# Fitting a minibinder to a YjjG nucleotidase

The site in question mixes greasy and polar chemistry on a mostly helical surface. Isoleucines and threonines lie among lysines, aspartates and glutamines, so a binder has to cover nonpolar groups without stranding charges away from water. The target is a noncanonical pyrimidine nucleotidase of the YjjG family from Bacteroidota, possibly one domain of the full protein. All structures and outcomes here are computed, with no binding measurements behind them.

Target sequence: MKEYKHLYFDLDRTIWDFEANSHETLVDIFYKYDLQKNIEKEDVFINTYKAHNKKLWDDYGLGKITKKELITKRFLVTLEDFDISNDSIHDMAKQMGIDYITISPTKTKLFPYSHEALSYLKERYKLYVLTNGFRQVQTTKLKNCNLEKYFTKLICSEDVGTQKPKPEIFRYALKTVNAKKSESIMIGDDLNVDIIGAKKVGLDQVYFNPHKKSHDEKPTYEIKSLIDLLEIF

Starting binder, 75 residues: MKTLKLSDLTPEQREKFEEQLKQFNEFYDVDLTPEEFLKFLQNMYNYGFAESIIDSGSGDPEQAAFKWFRELRAQ

Structure prediction before any mutation:
């Protein structure tokens, strides 16, 4: 039986409730910019943004756009879909982008049992964050949620120049904390990015699947709640 | 309420503003112009988001900028 020493956690959608916190942030932005004048329902705006954001994060991961472009462009293309087109649209989109990265990490909703699980695990293992998110934004989330005390290191794809699921980020994570692969395990919510990505480099995985999504993969462990980690570790 | 312009700042206020802008741009790896940064500070203050950022206690550069901006507006 493997004896683990190093646990690598995704932050967004694994510990930090990204969907709830991002939704609240996007509602704030929707009303701050009076978008109800052009868009009947906030959820129409939010769902359109989410689709563009996903595509543009993929482009950023492939090196097709910069971080600066991503921050603004996800709002710009969303506004353009609703025929909000004027001489100030680029300025508005840039301001929305800055608003998002400063407001969103002030939101503090966590998945249930986050503190309980991390408190238990910290006494037994070294814990790390391994995230595709921006370092400064993720640092603020950790501070505002009182999570910094659990983690030895925050490892961001931004610092390496490559993202999960590419093998280089997982190898970097092992090297930077001087960890053996056989003593390490990745914990995340994204089947492709976290689970399949880690499996391809020979890392064990915990798939956090609170919504019981169907899949054909065989993760090392699969959990529905963070409290289940106490049974595994 | 009149929107503040860069020309409304004294030389001392402008120097402090530029220092905060530099710290913000470096921290977030963004490239706001002085006009864009002033617009950001003013809009966030006007819509009530500045206080939650100030109260967060994160130590991020916008916290200091919003504290300074609040003092500026009070004069």
């Amino acid at each position: 039986m493997k004896e683990y020493k190093h646990l690598y956690f995704d932050l967004d959608r694994t510990i930090w409730d990204f969907e709830a916190n991002s939704h609240e942030t996007l509602v704030d932005i929707f009303y701050k910019y009076d978008l109800q004048k052009n868009i009947e329902k906030e959820d129409v705006f939010i769902n359109t943004y989410k689709a563009h954001n996903k595509k543009l994060w993929d482009d950023y991961g492939l090196g097709k756009i910069t971080k600066k472009e991503l921050i603004t462009k996800r709002f710009l293309v969303t506004l353009e879909d609703f025929d909000i087109s004027n001489d100030s649209i680029h300025d508005m989109a840039k301001q929305m982008g800055i608003d998002y990265i400063t407001i969103s990490p002030t939101k503090t909703k966590l998945f249930p049992y986050s503190h309980e699980a991390l408190s238990y695990l910290k006494e037994r293992y070294k814990l790390y964050v391994l995230t595709n998110g921006f370092r400064q934004v993720q640092t603020t989330k950790l501070k505002n949620c009182n999570l910094e005390k659990y983690f030895t290191k925050l490892i961001c794809s931004e610092d390496v120049g490559t993202q999960k699921p590419k093998p280089e980020i997982f190898r970097y994570a092992l090297k930077t904390v001087n960890a053996k692969k056989s003593e390490s395990i990745m914990i995340g919510d994204d089947l492709n990015v976290d689970i399949i990505g880690a499996k391809k480099v020979g890392l064990d995985q915990v798939y956090f699947n609170p919504h019981k999504k169907s899949h054909d993969e065989k993760p090392t462990y699969e959990i529905k709640s963070l409290i289940d980690l106490l049974e595994i570790f | 309420m009149k929107t503040l312009k860069l020309s409304d700042l004294t030389p001392e206020q402008r120097e402090k503003f530029e220092e905060q802008l530099k710290q913000f741009n470096e921290f977030y790896d963004v490239d706001l112009t002085p006009e864009e940064f002033l617009k950001f500070l003013q809009n966030m203050y006007n819509y009530g988001f500045a206080e939650s950022i100030i109260d967060s206690g994160s130590g991020d550069p916008e916290q200091a900028a919003f504290k300074w901006f609040r003092e500026l507006r009070a004069q």

Each round modifies the template, meaning the leading design at that point, and is judged against it.

## Round 1: F to Q at position 40

Binder F40, in helix 2, lies against target I98 and T102 and has a backbone hydrogen bond with Q95. With glutamine, the design is predicted to bind far more weakly and is dropped. No reliable bound arrangement emerges, so new contacts cannot be read. A polar amide is probably a poor substitute for a ring covering nonpolar surface.

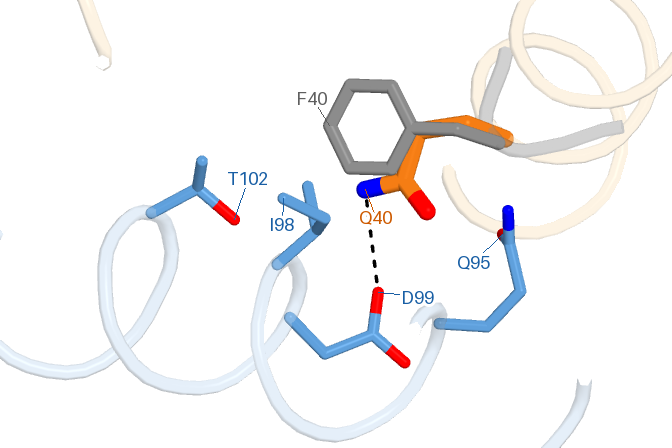
F to Q at position 40 near target Q95, I98 and T102, with the old side chain gray, the new one orange and target residues blue. Dashes in these pictures mark polar contacts in a single prediction; the text goes by what most predictions agree on, which may be fewer bonds.

## Round 2: S to Q at position 52

Binder S52, in helix 3, has no persistent contact with the target. The replacement is expected to enhance affinity, and this design becomes the template. Q52 hydrogen-bonds to target T106, while binder D29 loses touch with K67 and binder L32 with K94. A larger neutral side chain may suit this spot, though the contacts do not establish that the hydrogen bond is responsible.

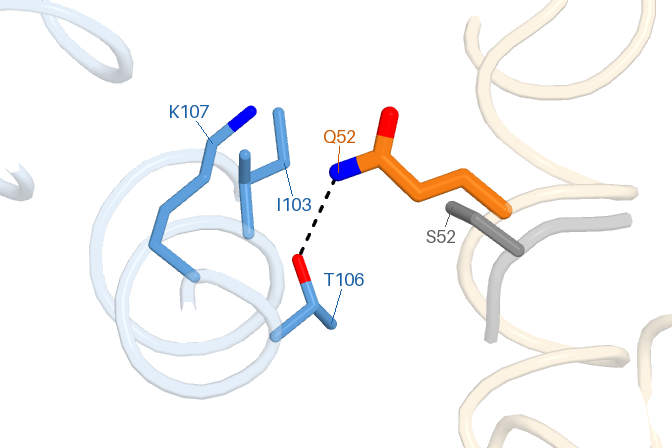
S to Q at position 52, beside target I103, T106 and K107.

## Round 3: F to I at position 49, Q to D at position 52

In helix 3, binder F49 rests on target D28, K32 and I103, and Q52 bonds to T106. Together the replacements are predicted to impair binding severely, and neither is kept. I49 reaches only I103 and D52 finds no lasting partner, although binder Y47 now meets target Y31. Reduced coverage, a poorly placed charge or both could be responsible.

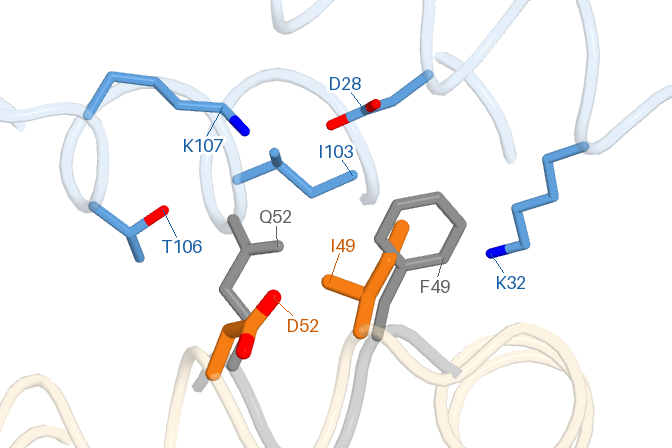
F to I at position 49 and Q to D at position 52, with target D28, K32, I103 and T106.

## Round 4: L to I at position 32, D to Q at position 60

Both are loop residues: binder L32 touches target I98, and binder D60 lies against T140 and hydrogen-bonds to it. Predicted binding is essentially unchanged, so the template stays. I32 still meets I98. Q60 remains against T140 but bonds to the backbone of T102, which binder E62 now also touches. This looks like an exchange of comparable interactions.

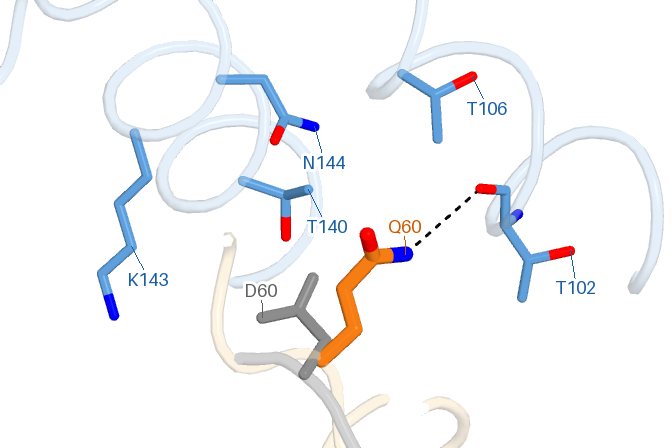
D to Q at position 60, near target T102, T140 and K143.

## Round 5: M to Q at position 44

Binder M44 extends from helix 2 onto target I103. The glutamine version is predicted to bind more weakly and is set aside. Q44 keeps the I103 contact and even adds hydrogen bonds to target K32 and D99. Those groups can already bond to water, so the additions probably fail to repay the loss of methionine's nonpolar surface.

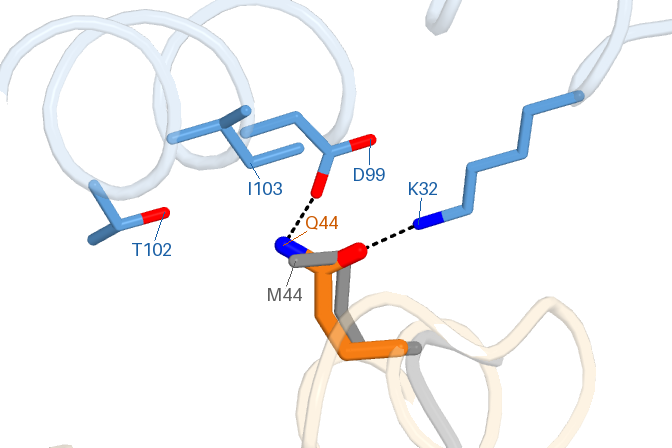
M to Q at position 44, among target K32, D99 and I103.

## Round 6: L to F at position 32, F to H at position 40

Binder L32 and F40 both contact target I98, with F40 also meeting T102 and Q95. The pair is expected to reduce affinity sharply and is discarded. The modelled complex is too uncertain to assign contacts. Histidine's polarity may hurt as glutamine's seemed to, but crowding by the larger F32 is also possible.

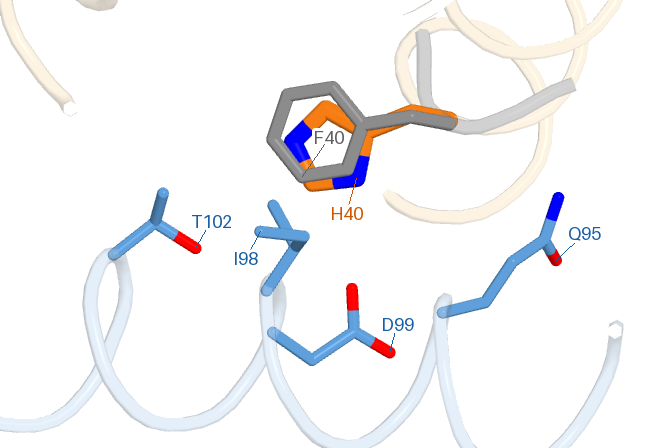
F to H at position 40, facing target Q95, I98 and T102.

## Round 7: Y to S at position 47

Binder Y47, in helix 2, leans on target K32. With serine, the design is predicted to bind much more tightly and takes over as the template. S47 still touches K32, while binder L32 regains target K94 and binder I53 meets T102. Removing the bulky ring plausibly lets the rest of the binder settle more snugly.

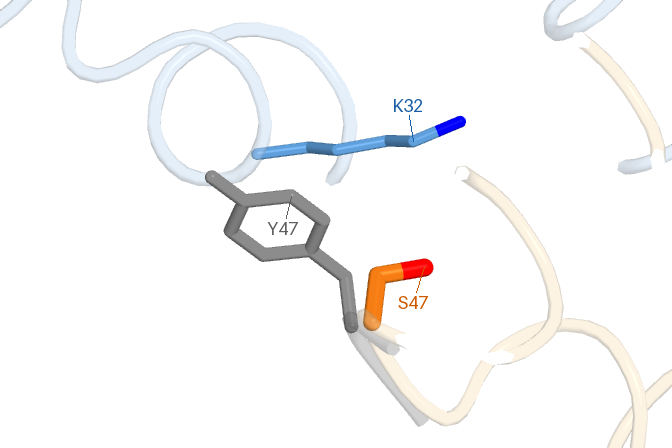
Y to S at position 47, next to target K32.

## Round 8: M to Q at position 44, alongside S47

In the current template, binder M44 still sits against target I103. This time the replacement is predicted to impair binding greatly, and methionine stays. Q44 hydrogen-bonds to target K32 but leaves I103, and binder I53 loses T102. Again, a polar bond seems a poor trade for nonpolar contact.

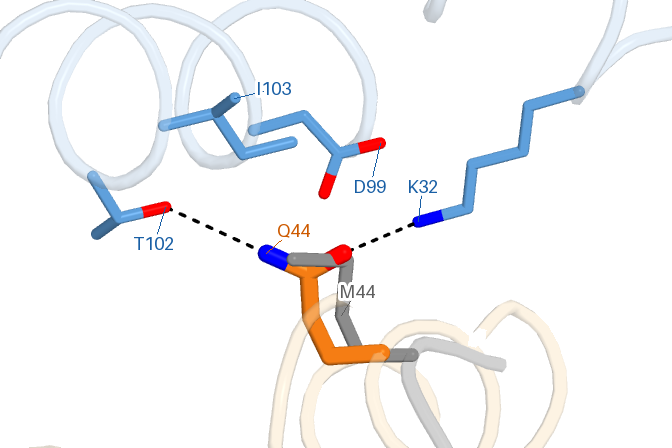
M to Q at position 44, shown with target K32, T102 and I103.

## Round 9: D to Y at position 31, F to A at position 40

Binder loop residue D31 touches target K68 and forms a salt bridge with K94, while F40 covers I98 and T102. A large drop in affinity is predicted, and the template is retained. Binder Y31 has only a backbone hydrogen bond with K68. A40 keeps Q95 and I98 but misses T102.

Elsewhere, binder F24 and V30 come off I98, and L32 off K94. New links from binder D29, N43 and M44 to target K67, Y33 and D99, respectively, apparently cannot compensate. Either the lost ring or the lost salt bridge could drive the result.

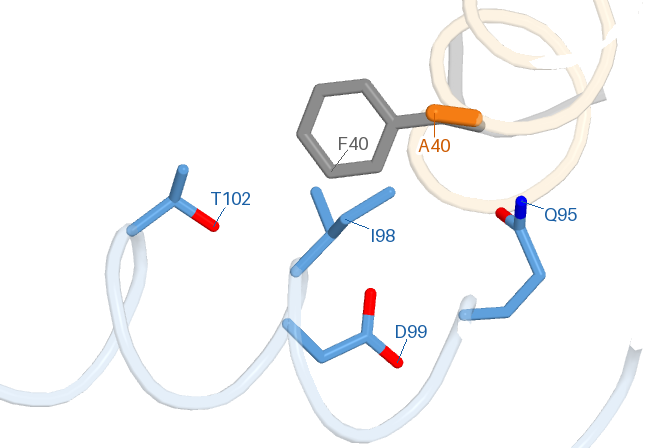
F to A at position 40, opposite target Q95, I98 and T102.

## Round 10: D to E at position 29

Binder D29 sits in a loop near target E158, another negative charge. The replacement leaves expected affinity about the same and is not adopted. E29 reaches target K67 to form a salt bridge but remains near E158. An exposed ion pair may be worth little, especially while that repulsion persists.

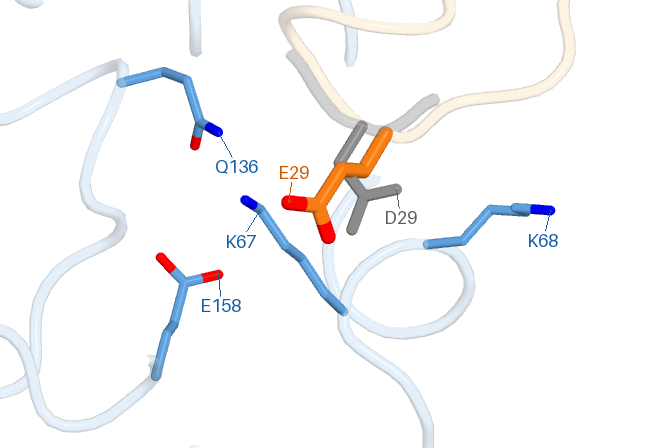
D to E at position 29, near target K67, K68 and E158.

## Round 11: E to A at position 36

Binder E36, in helix 2, lies along target K94 and forms a salt bridge with it, close to the negative D91. It also has a backbone hydrogen bond with Q95. Alanine is expected to reduce affinity substantially, so glutamate stays. Only the backbone bond survives. Engaging K94 appears to be worth much more than escaping D91.

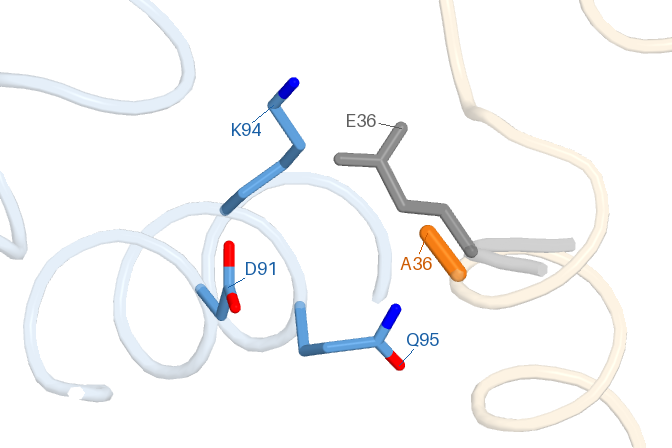
E to A at position 36, with target D91, K94 and Q95.

## Round 12: S to Q at position 47

Binder S47 touches target K32. Glutamine here is predicted to impair binding markedly and is not carried forward. Q47 keeps that contact and bonds to the backbone of K32, which binder M44 now touches too. However, binder D31, I53 and D60 stop resting against target K68, T102 and T140, respectively. As with tyrosine, extra bulk probably disturbs the wider fit.

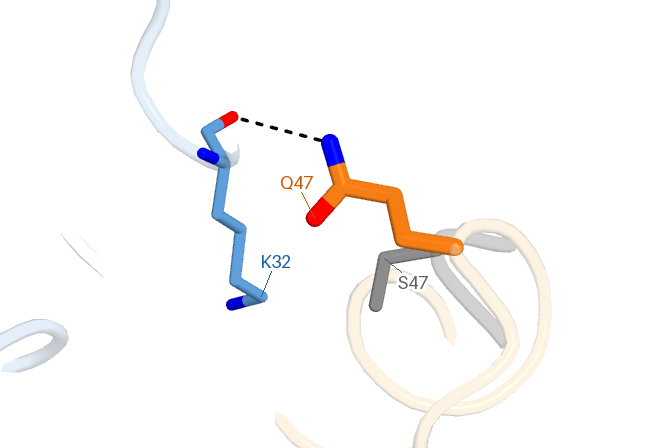
S to Q at position 47, against target K32.

## Round 13: N to G at position 43, D to T at position 60

Binder N43, in helix 2, only grazes target K32 and Q95, while D60 touches and hydrogen-bonds to T140. The combination is predicted to improve binding and becomes the template. G43 just brushes K32, T60 rests on T140 without the hydrogen bond, and binder D29 gains a salt bridge with K68. Less bulk at 43 or less charge at 60 might help, but their effects cannot be separated.

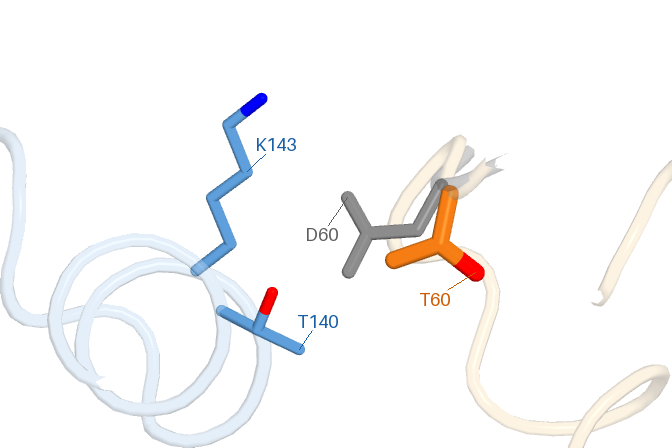
D to T at position 60, beside target T140 and K143.

## Round 14: F to N at position 24

From helix 1, binder F24 covers target I98 and T102. The asparagine design is predicted to bind much more weakly and is rejected. N24 makes no sustained target contact, though binder D31 adds a backbone hydrogen bond with K94. A short polar side chain likely leaves the nonpolar patch poorly covered.

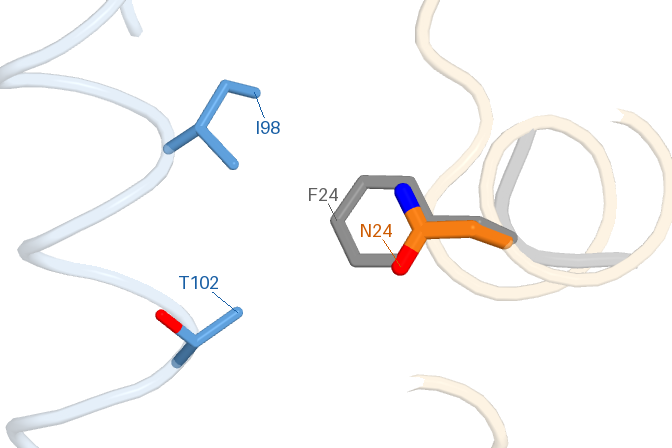
F to N at position 24, facing target I98 and T102.

## Round 15: I to V at position 53

Binder I53, in helix 3, rests against target T102. Predicted affinity hardly moves, and the template keeps isoleucine. V53 only skims T102 and T106, and the salt bridge from binder D29 to target K68 disappears. Neither interaction seems to contribute much.

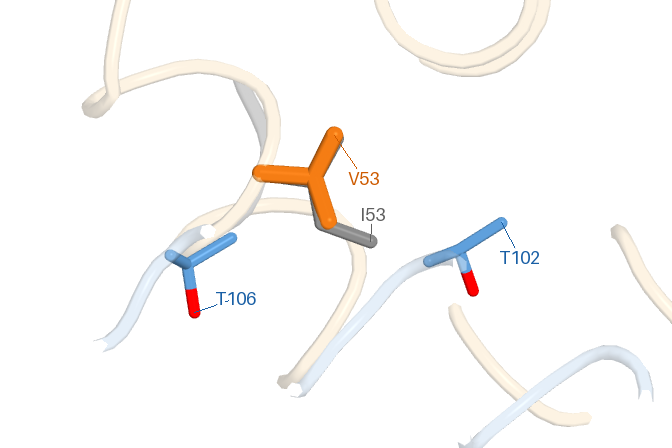
I to V at position 53, near target T102 and T106.

## Round 16: Q to T at position 52

Binder Q52 hydrogen-bonds to target T106. With threonine, the design is expected to bind about equally well, so the template stands. T52 has only marginal contact with T106. The hydrogen bond therefore looks dispensable in this template, and the contacts leave glutamine's earlier advantage over serine unexplained.

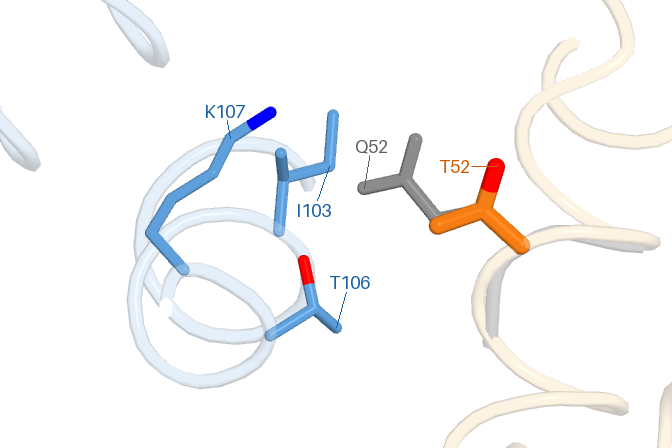
Q to T at position 52, with target I103, T106 and K107.

## The resulting design

The best design comes from round 13 and carries S to Q at position 52, Y to S at position 47, N to G at position 43 and D to T at position 60. It is predicted to bind far more tightly than the starting binder, and its interface is modelled with confidence.

Final sequence: MKTLKLSDLTPEQREKFEEQLKQFNEFYDVDLTPEEFLKFLQGMYNSGFAEQIIDSGSGTPEQAAFKWFRELRAQ

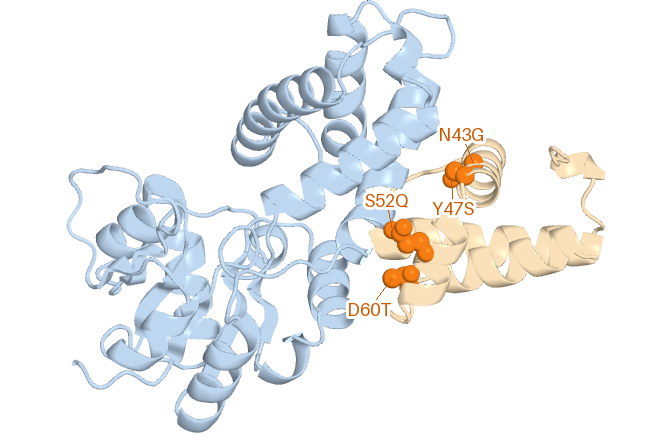
The whole final complex, with the target pale blue, the binder pale orange and side chains that differ from the start as orange spheres.

## What this target wants from a binder

The predictions favor generous nonpolar coverage of target I98, T102 and I103, supplied by phenylalanines at binder positions 24 and 40 and methionine at 44. Binder F49 probably contributes too, although it is never replaced alone. They also favor glutamate at binder position 36 to engage target K94, and a small residue, serine, at 47 beside target K32.

Binder position 52 accepts neutral glutamine or threonine, 53 isoleucine or valine, and 29 either acid. Glycine at 43 and threonine at 60 are supported only as a pair.

The modelling argues against polar replacements over the nonpolar patch, removing the acid at binder position 36, and adding bulk at 47, even where a replacement brings a new hydrogen bond.